Scientist: The site I'm asking about has one tryptophan, the only one in the target, on a helix next to phenylalanine, glutamate and methionine. What is the protein, and what are we putting against it?

Colleague: It is an archaeal NifU-family protein of the SUF system, a family that serves as a scaffold for assembling iron-sulfur clusters. The binder is an 87-residue helical minibinder. Nothing here has been measured: the structures and the binding effects alike are computed predictions.

Target sequence: MTDSEMQIQVILDHYKDPRNYGEIKNETVSITEANPVCGDTLHFSLLIEGGILADIKFMGQGCSISQASASMLTESVKGKQVSWIKKLKPEFVLEMIGIELGPAREKCALLSYNTLMKALKPYE

Starting binder: DDELKEFILRLFSFLQRKRQSMKGEDEKYLRKASYNIAYLLFKKFLPSFSDENIKKIAKIFVKEYFDDPEDLKKNPEKYVKKFKKYR

Scientist: So the tryptophan is the target's Trp84. Where does the starting binder sit?

Colleague: Its first two helices do the work. On helix 1, Phe7 and Phe14 lie against the target's N-terminal helix around Met6 and Val10, and Lys18 hydrogen-bonds to the target's Gln7. On helix 2, Leu40, Leu41 and Lys44 cover the target's Gln9 and its neighbours. In the loop between them, the binder's Glu25 forms a salt bridge with the target's Lys80.

Scientist: Start with S21K. Ser21 is on the binder's helix 1 and has no steady partner. What does a lysine do there?

Colleague: The predicted effect is neutral, so the starting design remains the parent. Lys21 only grazes the target's Glu95. The charges are opposite, but so light a contact probably adds little.

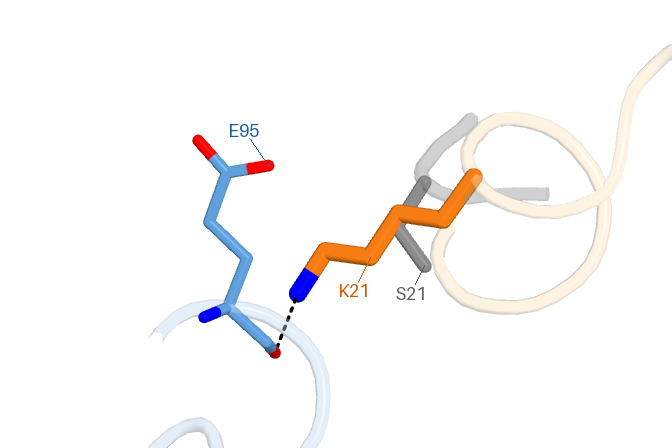
Close-up of S21K, with the old side chain in gray, the new one in orange and the target's Glu95 in blue. In every panel, a dashed line is a polar contact in that particular model; the text counts only contacts that most of the models share.

Scientist: Next, F14N + E25Y. One replacement changes the helix 1 phenylalanine, the other the loop glutamate.

Colleague: The predicted effect is strongly negative, and the parent stays. In the parent, Phe14 packs against the target's Met6, Gln7 and Val10, while Glu25 pairs with Lys80. For the candidate, the model finds no reliable placement, so there are no new contacts to interpret. Asparagine is smaller and polar, a likely poor match for Met6 and Val10, but the two changes can't be separated here.

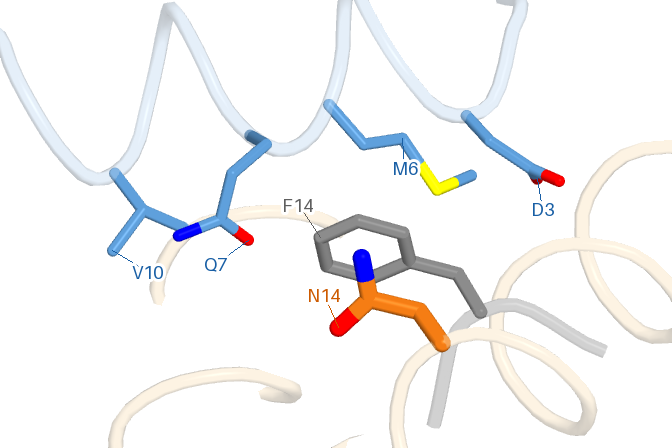
Close-up of F14N beside the target's Asp3, Met6, Gln7 and Val10.

Scientist: What about F14N + I37V? Ile37 is on the binder's helix 2 and lightly touches the target's Val10.

Colleague: Again the predicted effect is strongly negative, and the parent is unchanged. The binder's position can't be modelled with confidence. I37V is a mild change, one nonpolar side chain for a slightly smaller one, so F14N is the likelier cause. That is an inference, since neither replacement is tried alone.

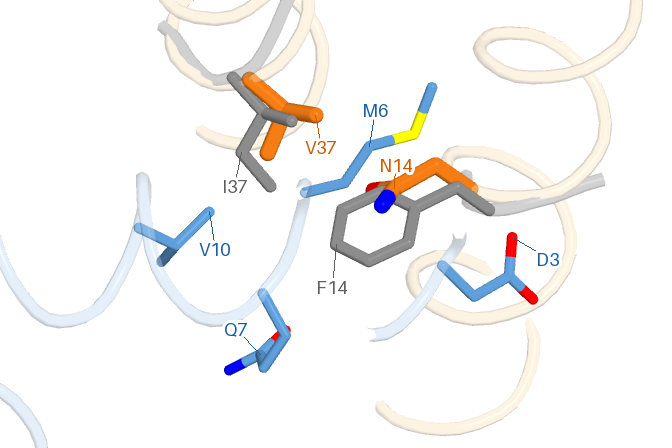
Close-up of F14N + I37V, laid onto the earlier design's pose, with the target's Asp3, Met6, Gln7 and Val10.

Scientist: Then R17K + G24E. Arg17, on helix 1, brushes the target's Asp3, and Gly24 is in the loop with no steady contact.

Colleague: Here the predicted effect is positive, and this candidate becomes the parent. Lys17 now forms a salt bridge with the target's Asp3. Glu24 forms one with the target's Lys80, taking over from the binder's Glu25, which loses its own. Pairing opposite charges at both ends of helix 1 may help, though the gain belongs to the pair and not to either replacement.

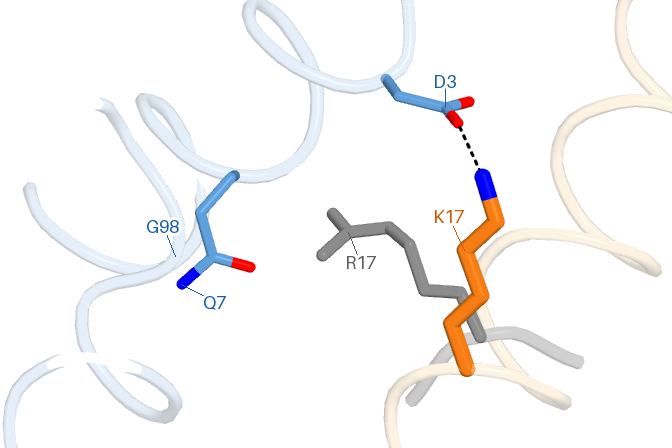
Close-up of R17K with the target's Asp3, Gln7 and Gly98.

Scientist: Now a group: R10H + L11K + S21G + L40I. The first three are on helix 1, and Leu40 is on helix 2.

Colleague: The group's predicted effect is strongly negative, so the parent holds. Before the change, Arg10 lightly touches the target's first residues and Met6, Leu11 touches Met6, Ser21 touches Phe92 and Glu95, and Leu40 packs firmly on Gln9, Val10 and Asp13. Afterwards no dependable pose remains. L11K brings a charge near nonpolar Met6, which may hurt, but four simultaneous changes leave the cause open.

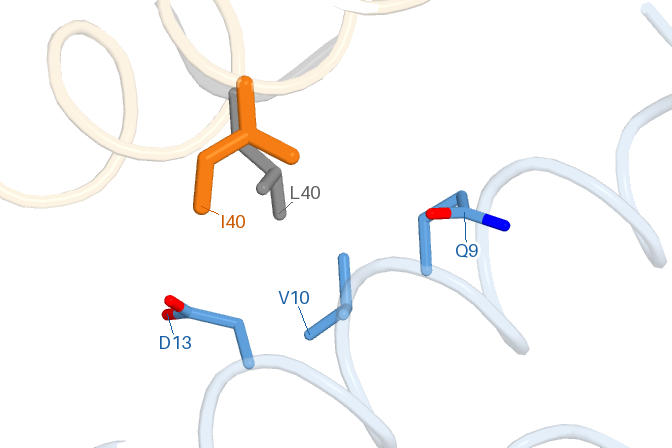
Close-up of L40I, laid onto the earlier design's pose, with the target's Gln9, Val10 and Asp13.

Scientist: Another group: S21K + M22F + E25L + N36Q. That covers the end of helix 1, the loop and one position on helix 2.

Colleague: As a group, the predicted effect is positive, and the candidate is the new parent. Lys21 forms a salt bridge with the target's Glu95. Phe22 lies against Phe92, Glu95 and Met96, where Met22 made only slight contact with Phe92. Leu25, replacing a glutamate without a steady partner, packs on Trp84 and Phe92. Gln36 lightly touches Arg19 and Glu75.

Scientist: Does anything get worse?

Colleague: Two polar contacts go: the binder's Lys18 loses its hydrogen bond to the backbone of the target's Met96, and Glu24 loses Lys80. The added nonpolar surface against Trp84 and Phe92 probably outweighs that, but no single replacement can claim the gain.

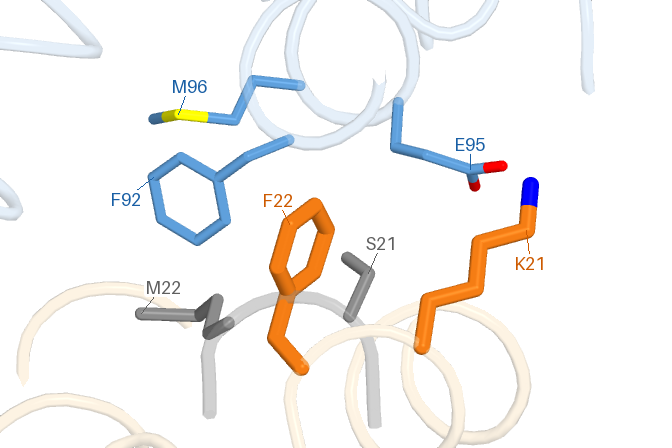
Close-up of S21K + M22F with the target's Phe92, Glu95 and Met96.

Scientist: Y65F is on helix 3. Does that residue reach the target at all?

Colleague: It doesn't, before or after, yet the predicted effect is positive and the candidate becomes the parent. The one listed interface change is a loss, the salt bridge between the binder's Lys21 and the target's Glu95. The contacts don't explain this result.

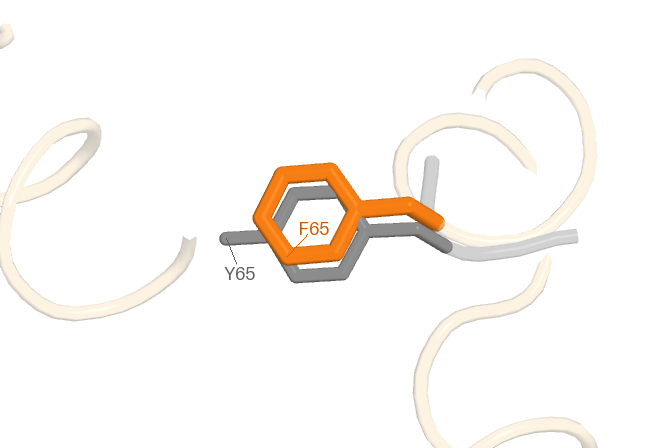
Close-up of Y65F, with no target residue close enough to be drawn.

Scientist: Back to the loop, with L25A. What happens when that leucine is cut down to alanine?

Colleague: The predicted effect turns negative, and the parent stays. Leu25 packs on the target's Trp84 and Phe92, whereas Ala25 has no steady contact. The salt bridge from the binder's Lys21 to Glu95 returns but doesn't make up the difference. Since this is a single replacement, it isolates the position: alanine is probably too small to cover those two aromatic rings.

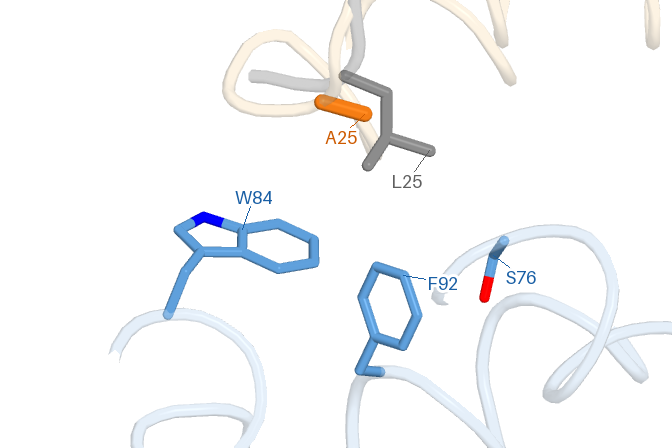
Close-up of L25A with the target's Ser76, Trp84 and Phe92.

Scientist: L40F puts a larger nonpolar side chain on helix 2, facing the target's Gln9, Val10 and Asp13. How does it fare?

Colleague: It has a strongly negative predicted effect, and the parent is kept. Phe40 still packs on Gln9 and Asp13 but loses Val10, and the neighbouring Lys44 loses its hydrogen bond to Gln9. The side chain is still nonpolar, so the likely problem is size, with the ring too bulky for a space that leucine fills.

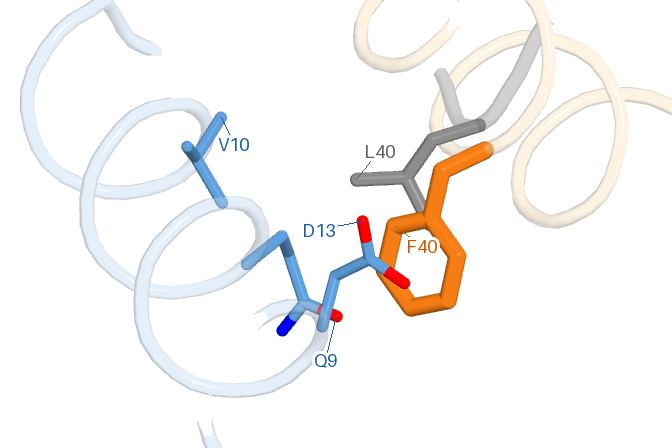
Close-up of L40F with the target's Gln9, Val10 and Asp13.

Scientist: And A33N + K84A? Ala33 is on helix 2, Lys84 on helix 5, and neither has a steady target contact.

Colleague: The prediction is a positive effect, and this pair is carried forward as the parent. Asn33 now lightly touches the target's Glu75, while Ala84 stays away from the target. One faint polar contact is thin support for the gain, so the contacts leave it largely unexplained, and the pair isn't split.

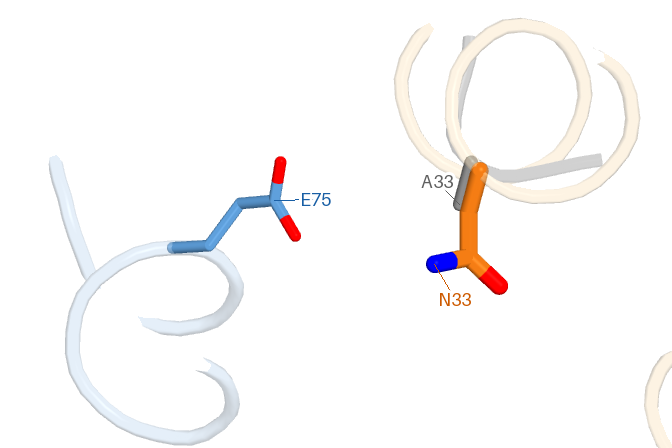
Close-up of A33N with the target's Glu75.

Scientist: K44R keeps the positive charge on helix 2. Lys44 both packs on the target's Gln9 and hydrogen-bonds to it. Does arginine differ?

Colleague: Hardly: the predicted effect is neutral, and the parent stays. Arg44 keeps both contacts with Gln9 and also packs on the target's Met1. The two side chains are similar in charge and reach, which probably makes them interchangeable here.

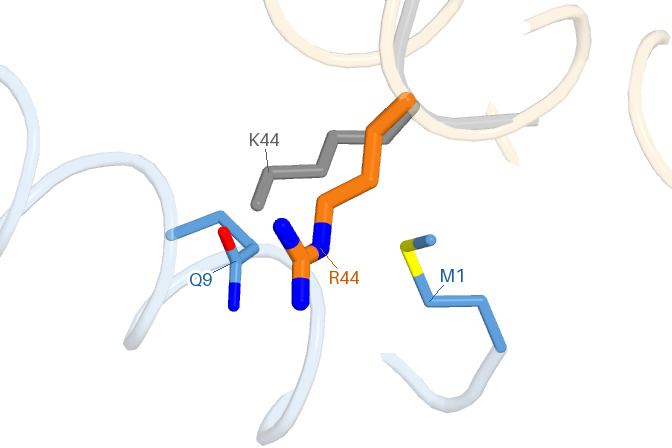
Close-up of K44R with the target's Met1 and Gln9.

Scientist: F14E + K17P returns to helix 1. In the parent, Phe14 packs on Asp3, Met6, Gln7 and Val10, and Lys17 pairs with Asp3.

Colleague: The predicted effect is strongly negative, the parent doesn't change, and the model gives no trustworthy pose. Both replacements look costly on general grounds. Glutamate brings a negative charge to a mostly nonpolar patch that also holds Asp3, and proline tends to disrupt a helix. Which one matters more can't be told.

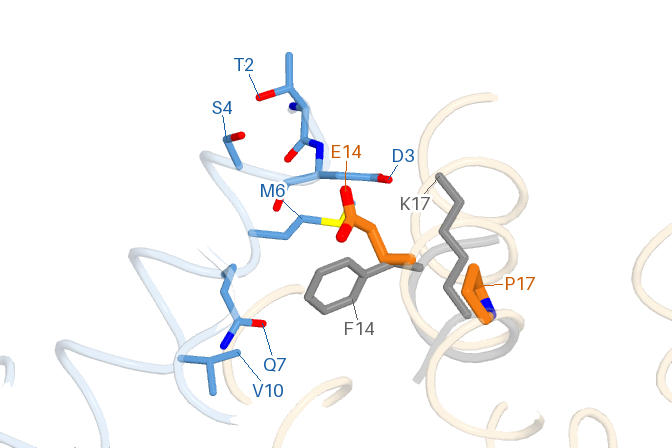
Close-up of F14E + K17P, laid onto the earlier design's pose, with the target's Thr2, Asp3, Ser4, Met6, Gln7 and Val10.

Scientist: L41Y, then. Leu41 is on helix 2 and packs on the target's Met6 and Gln9.

Colleague: That replacement carries a strongly negative predicted effect, so the parent remains. Tyr41 keeps Met6 but loses Gln9. Around it, the binder's Phe7 loses Met6 and Lys44 loses its hydrogen bond to Gln9, while Lys44 and Phe45 pick up Met1. A larger side chain with a polar hydroxyl probably disturbs this packed region, and the new Met1 contacts don't compensate.

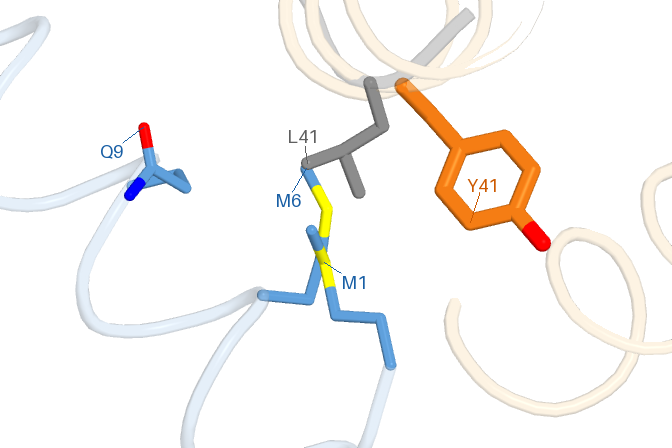
Close-up of L41Y with the target's Met1, Met6 and Gln9.

Scientist: How about F7H + E24I? Phe7 packs on the target's Met6, and Glu24 currently has no steady partner.

Colleague: No clear predicted effect either way, so the parent stands. His7 loses Met6, and the binder's Leu41 loses Gln9. Against that, Ile24 packs on the target's Trp84 and Phe92, and Phe45 gains Met1. Nonpolar contact lost at one end may be offset by contact gained at the other, but only separate tests would show it.

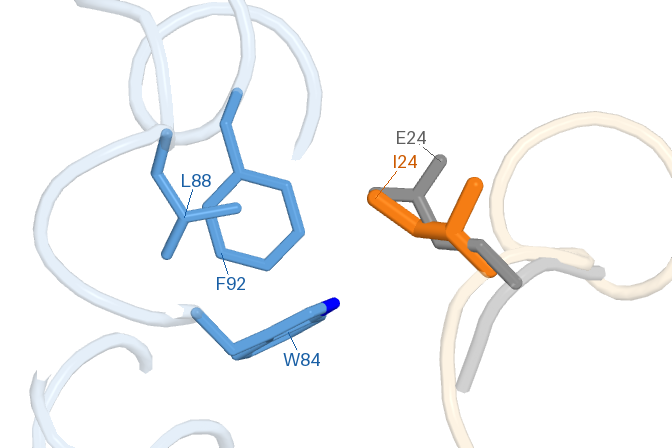
Close-up of E24I with the target's Trp84, Leu88 and Phe92.

Scientist: F14Q is a single replacement at the helix 1 phenylalanine. Glutamine is polar but uncharged. Does it work?

Colleague: The predicted effect is negative, though less severe than for the earlier candidates that changed Phe14 along with another residue. The parent stays. Gln14 still packs on Met6 and gains a hydrogen bond to the target's Gln7, but its packing on Asp3 and Val10 is gone. One hydrogen bond probably doesn't repay the loss of a large nonpolar ring.

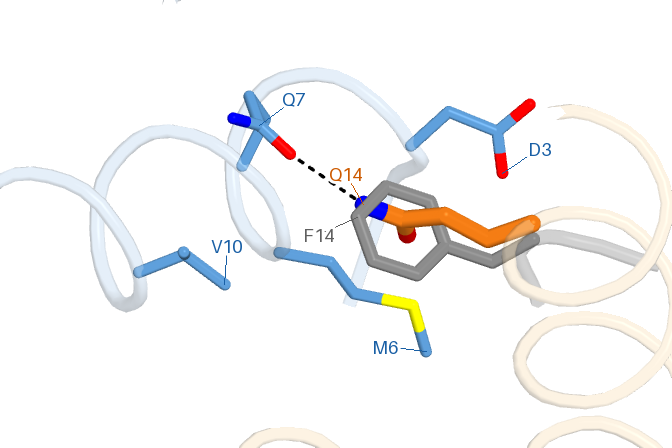
Close-up of F14Q with the target's Asp3, Met6, Gln7 and Val10.

Scientist: K17E + K44R reverses the charge next to the target's Asp3 and swaps one positive side chain for another at position 44.

Colleague: The predicted effect is neutral, and the parent is retained. Glu17 puts a negative charge near Asp3, where Lys17 had a salt bridge. Arg44 keeps both the packing and the hydrogen bond to Gln9. Because K44R is also neutral alone, the Lys17 salt bridge probably contributes little to the prediction.

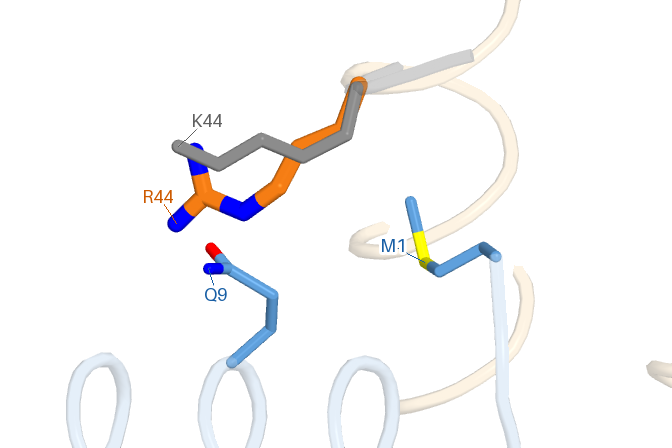
Close-up of K44R, from the candidate K17E + K44R, with the target's Met1 and Gln9.

Scientist: And K18T + L25W + N33R + L41F? That touches helix 1, the loop and helix 2 together.

Colleague: Together they have a negative predicted effect, and the parent is kept. Thr18 loses the hydrogen bond to the target's Gln7. Trp25 keeps Phe92 but exchanges Trp84 for Met96. Arg33 lightly touches Gln7 and Met96 in place of Glu75. Phe41 keeps Met6 and Gln9 and adds Val10, yet the binder's Phe7 loses Met6. Lys21 regains its salt bridge with Glu95. Losing the Lys18 and Phe7 contacts may matter, but the group doesn't show which change is responsible.

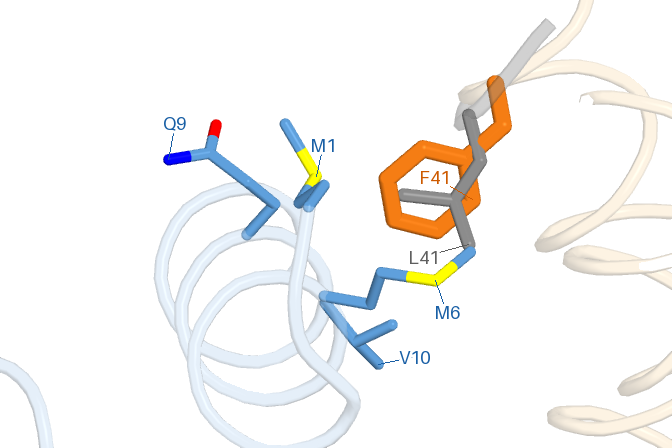
Close-up of L41F with the target's Met1, Met6, Gln9 and Val10.

Scientist: Which design is best overall, and how does it compare with the start?

Colleague: The best is the parent that came from A33N + K84A. Against the starting design, its predicted effect is strongly positive, and its modelled interface is confident. It carries R17K + S21K + M22F + G24E + E25L + A33N + N36Q + Y65F + K84A. The binder's Asp26 now pairs with the target's Lys80, and Gln36 hydrogen-bonds to Arg19.

Final binder: DDELKEFILRLFSFLQKKRQKFKELDEKYLRKNSYQIAYLLFKKFLPSFSDENIKKIAKIFVKEFFDDPEDLKKNPEKYVKKFAKYR

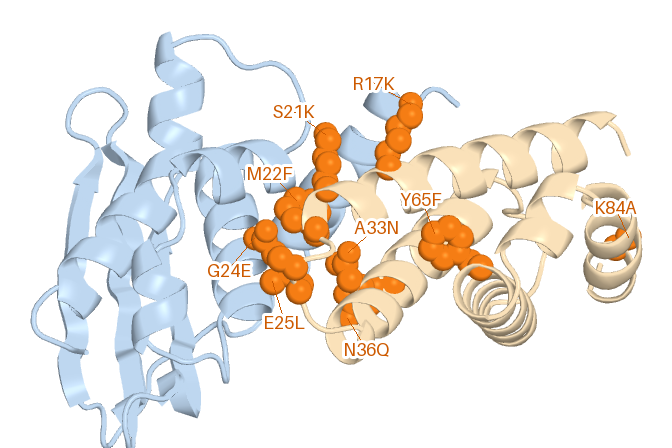
The whole final complex, with the target in pale blue, the binder in pale orange and the side chains that differ from the start as orange spheres.

Scientist: What does this target want from a binder, then?

Colleague: The predictions favor nonpolar side chains of the right size on two patches. On the target's N-terminal helix, around Met6, Gln9 and Val10, the binder's position 14 calls for phenylalanine: glutamine alone is worse, and the candidates with asparagine or glutamate fare worse still. Positions 40 and 41 favor leucine. Phenylalanine at 40 and tyrosine at 41 are each strongly negative alone, while isoleucine at 40 and phenylalanine at 41 appear only in losing groups.

Scientist: And the second patch, around Trp84?

Colleague: There, position 25 favors leucine over alanine, and tryptophan has been tried only in a losing group. Phenylalanine at 22 fits well beside Phe92 and Met96, but it arrives with other changes, so its own share is unknown.

Scientist: How much do the charged and polar contacts count?

Colleague: Less, it seems. Position 44 accepts lysine or arginine, both of which reach Gln9. Position 17 appears to tolerate either charge near Asp3, and lysine at 21 is neutral when tested alone in the starting design. Lysine at 18 is worth keeping for Gln7, though its loss is seen only within a group. Position 7 is unsettled, because histidine there was paired with a change that added contacts elsewhere.

Scientist: So what should a designer avoid?

Colleague: The predictions advise against polar or charged side chains at position 14, bulkier rings at 40 and 41, and trimming position 25. They also leave a caution: Y65F helps without touching the target, so contacts alone don't account for every gain. Whether any of these designs really binds is still unknown.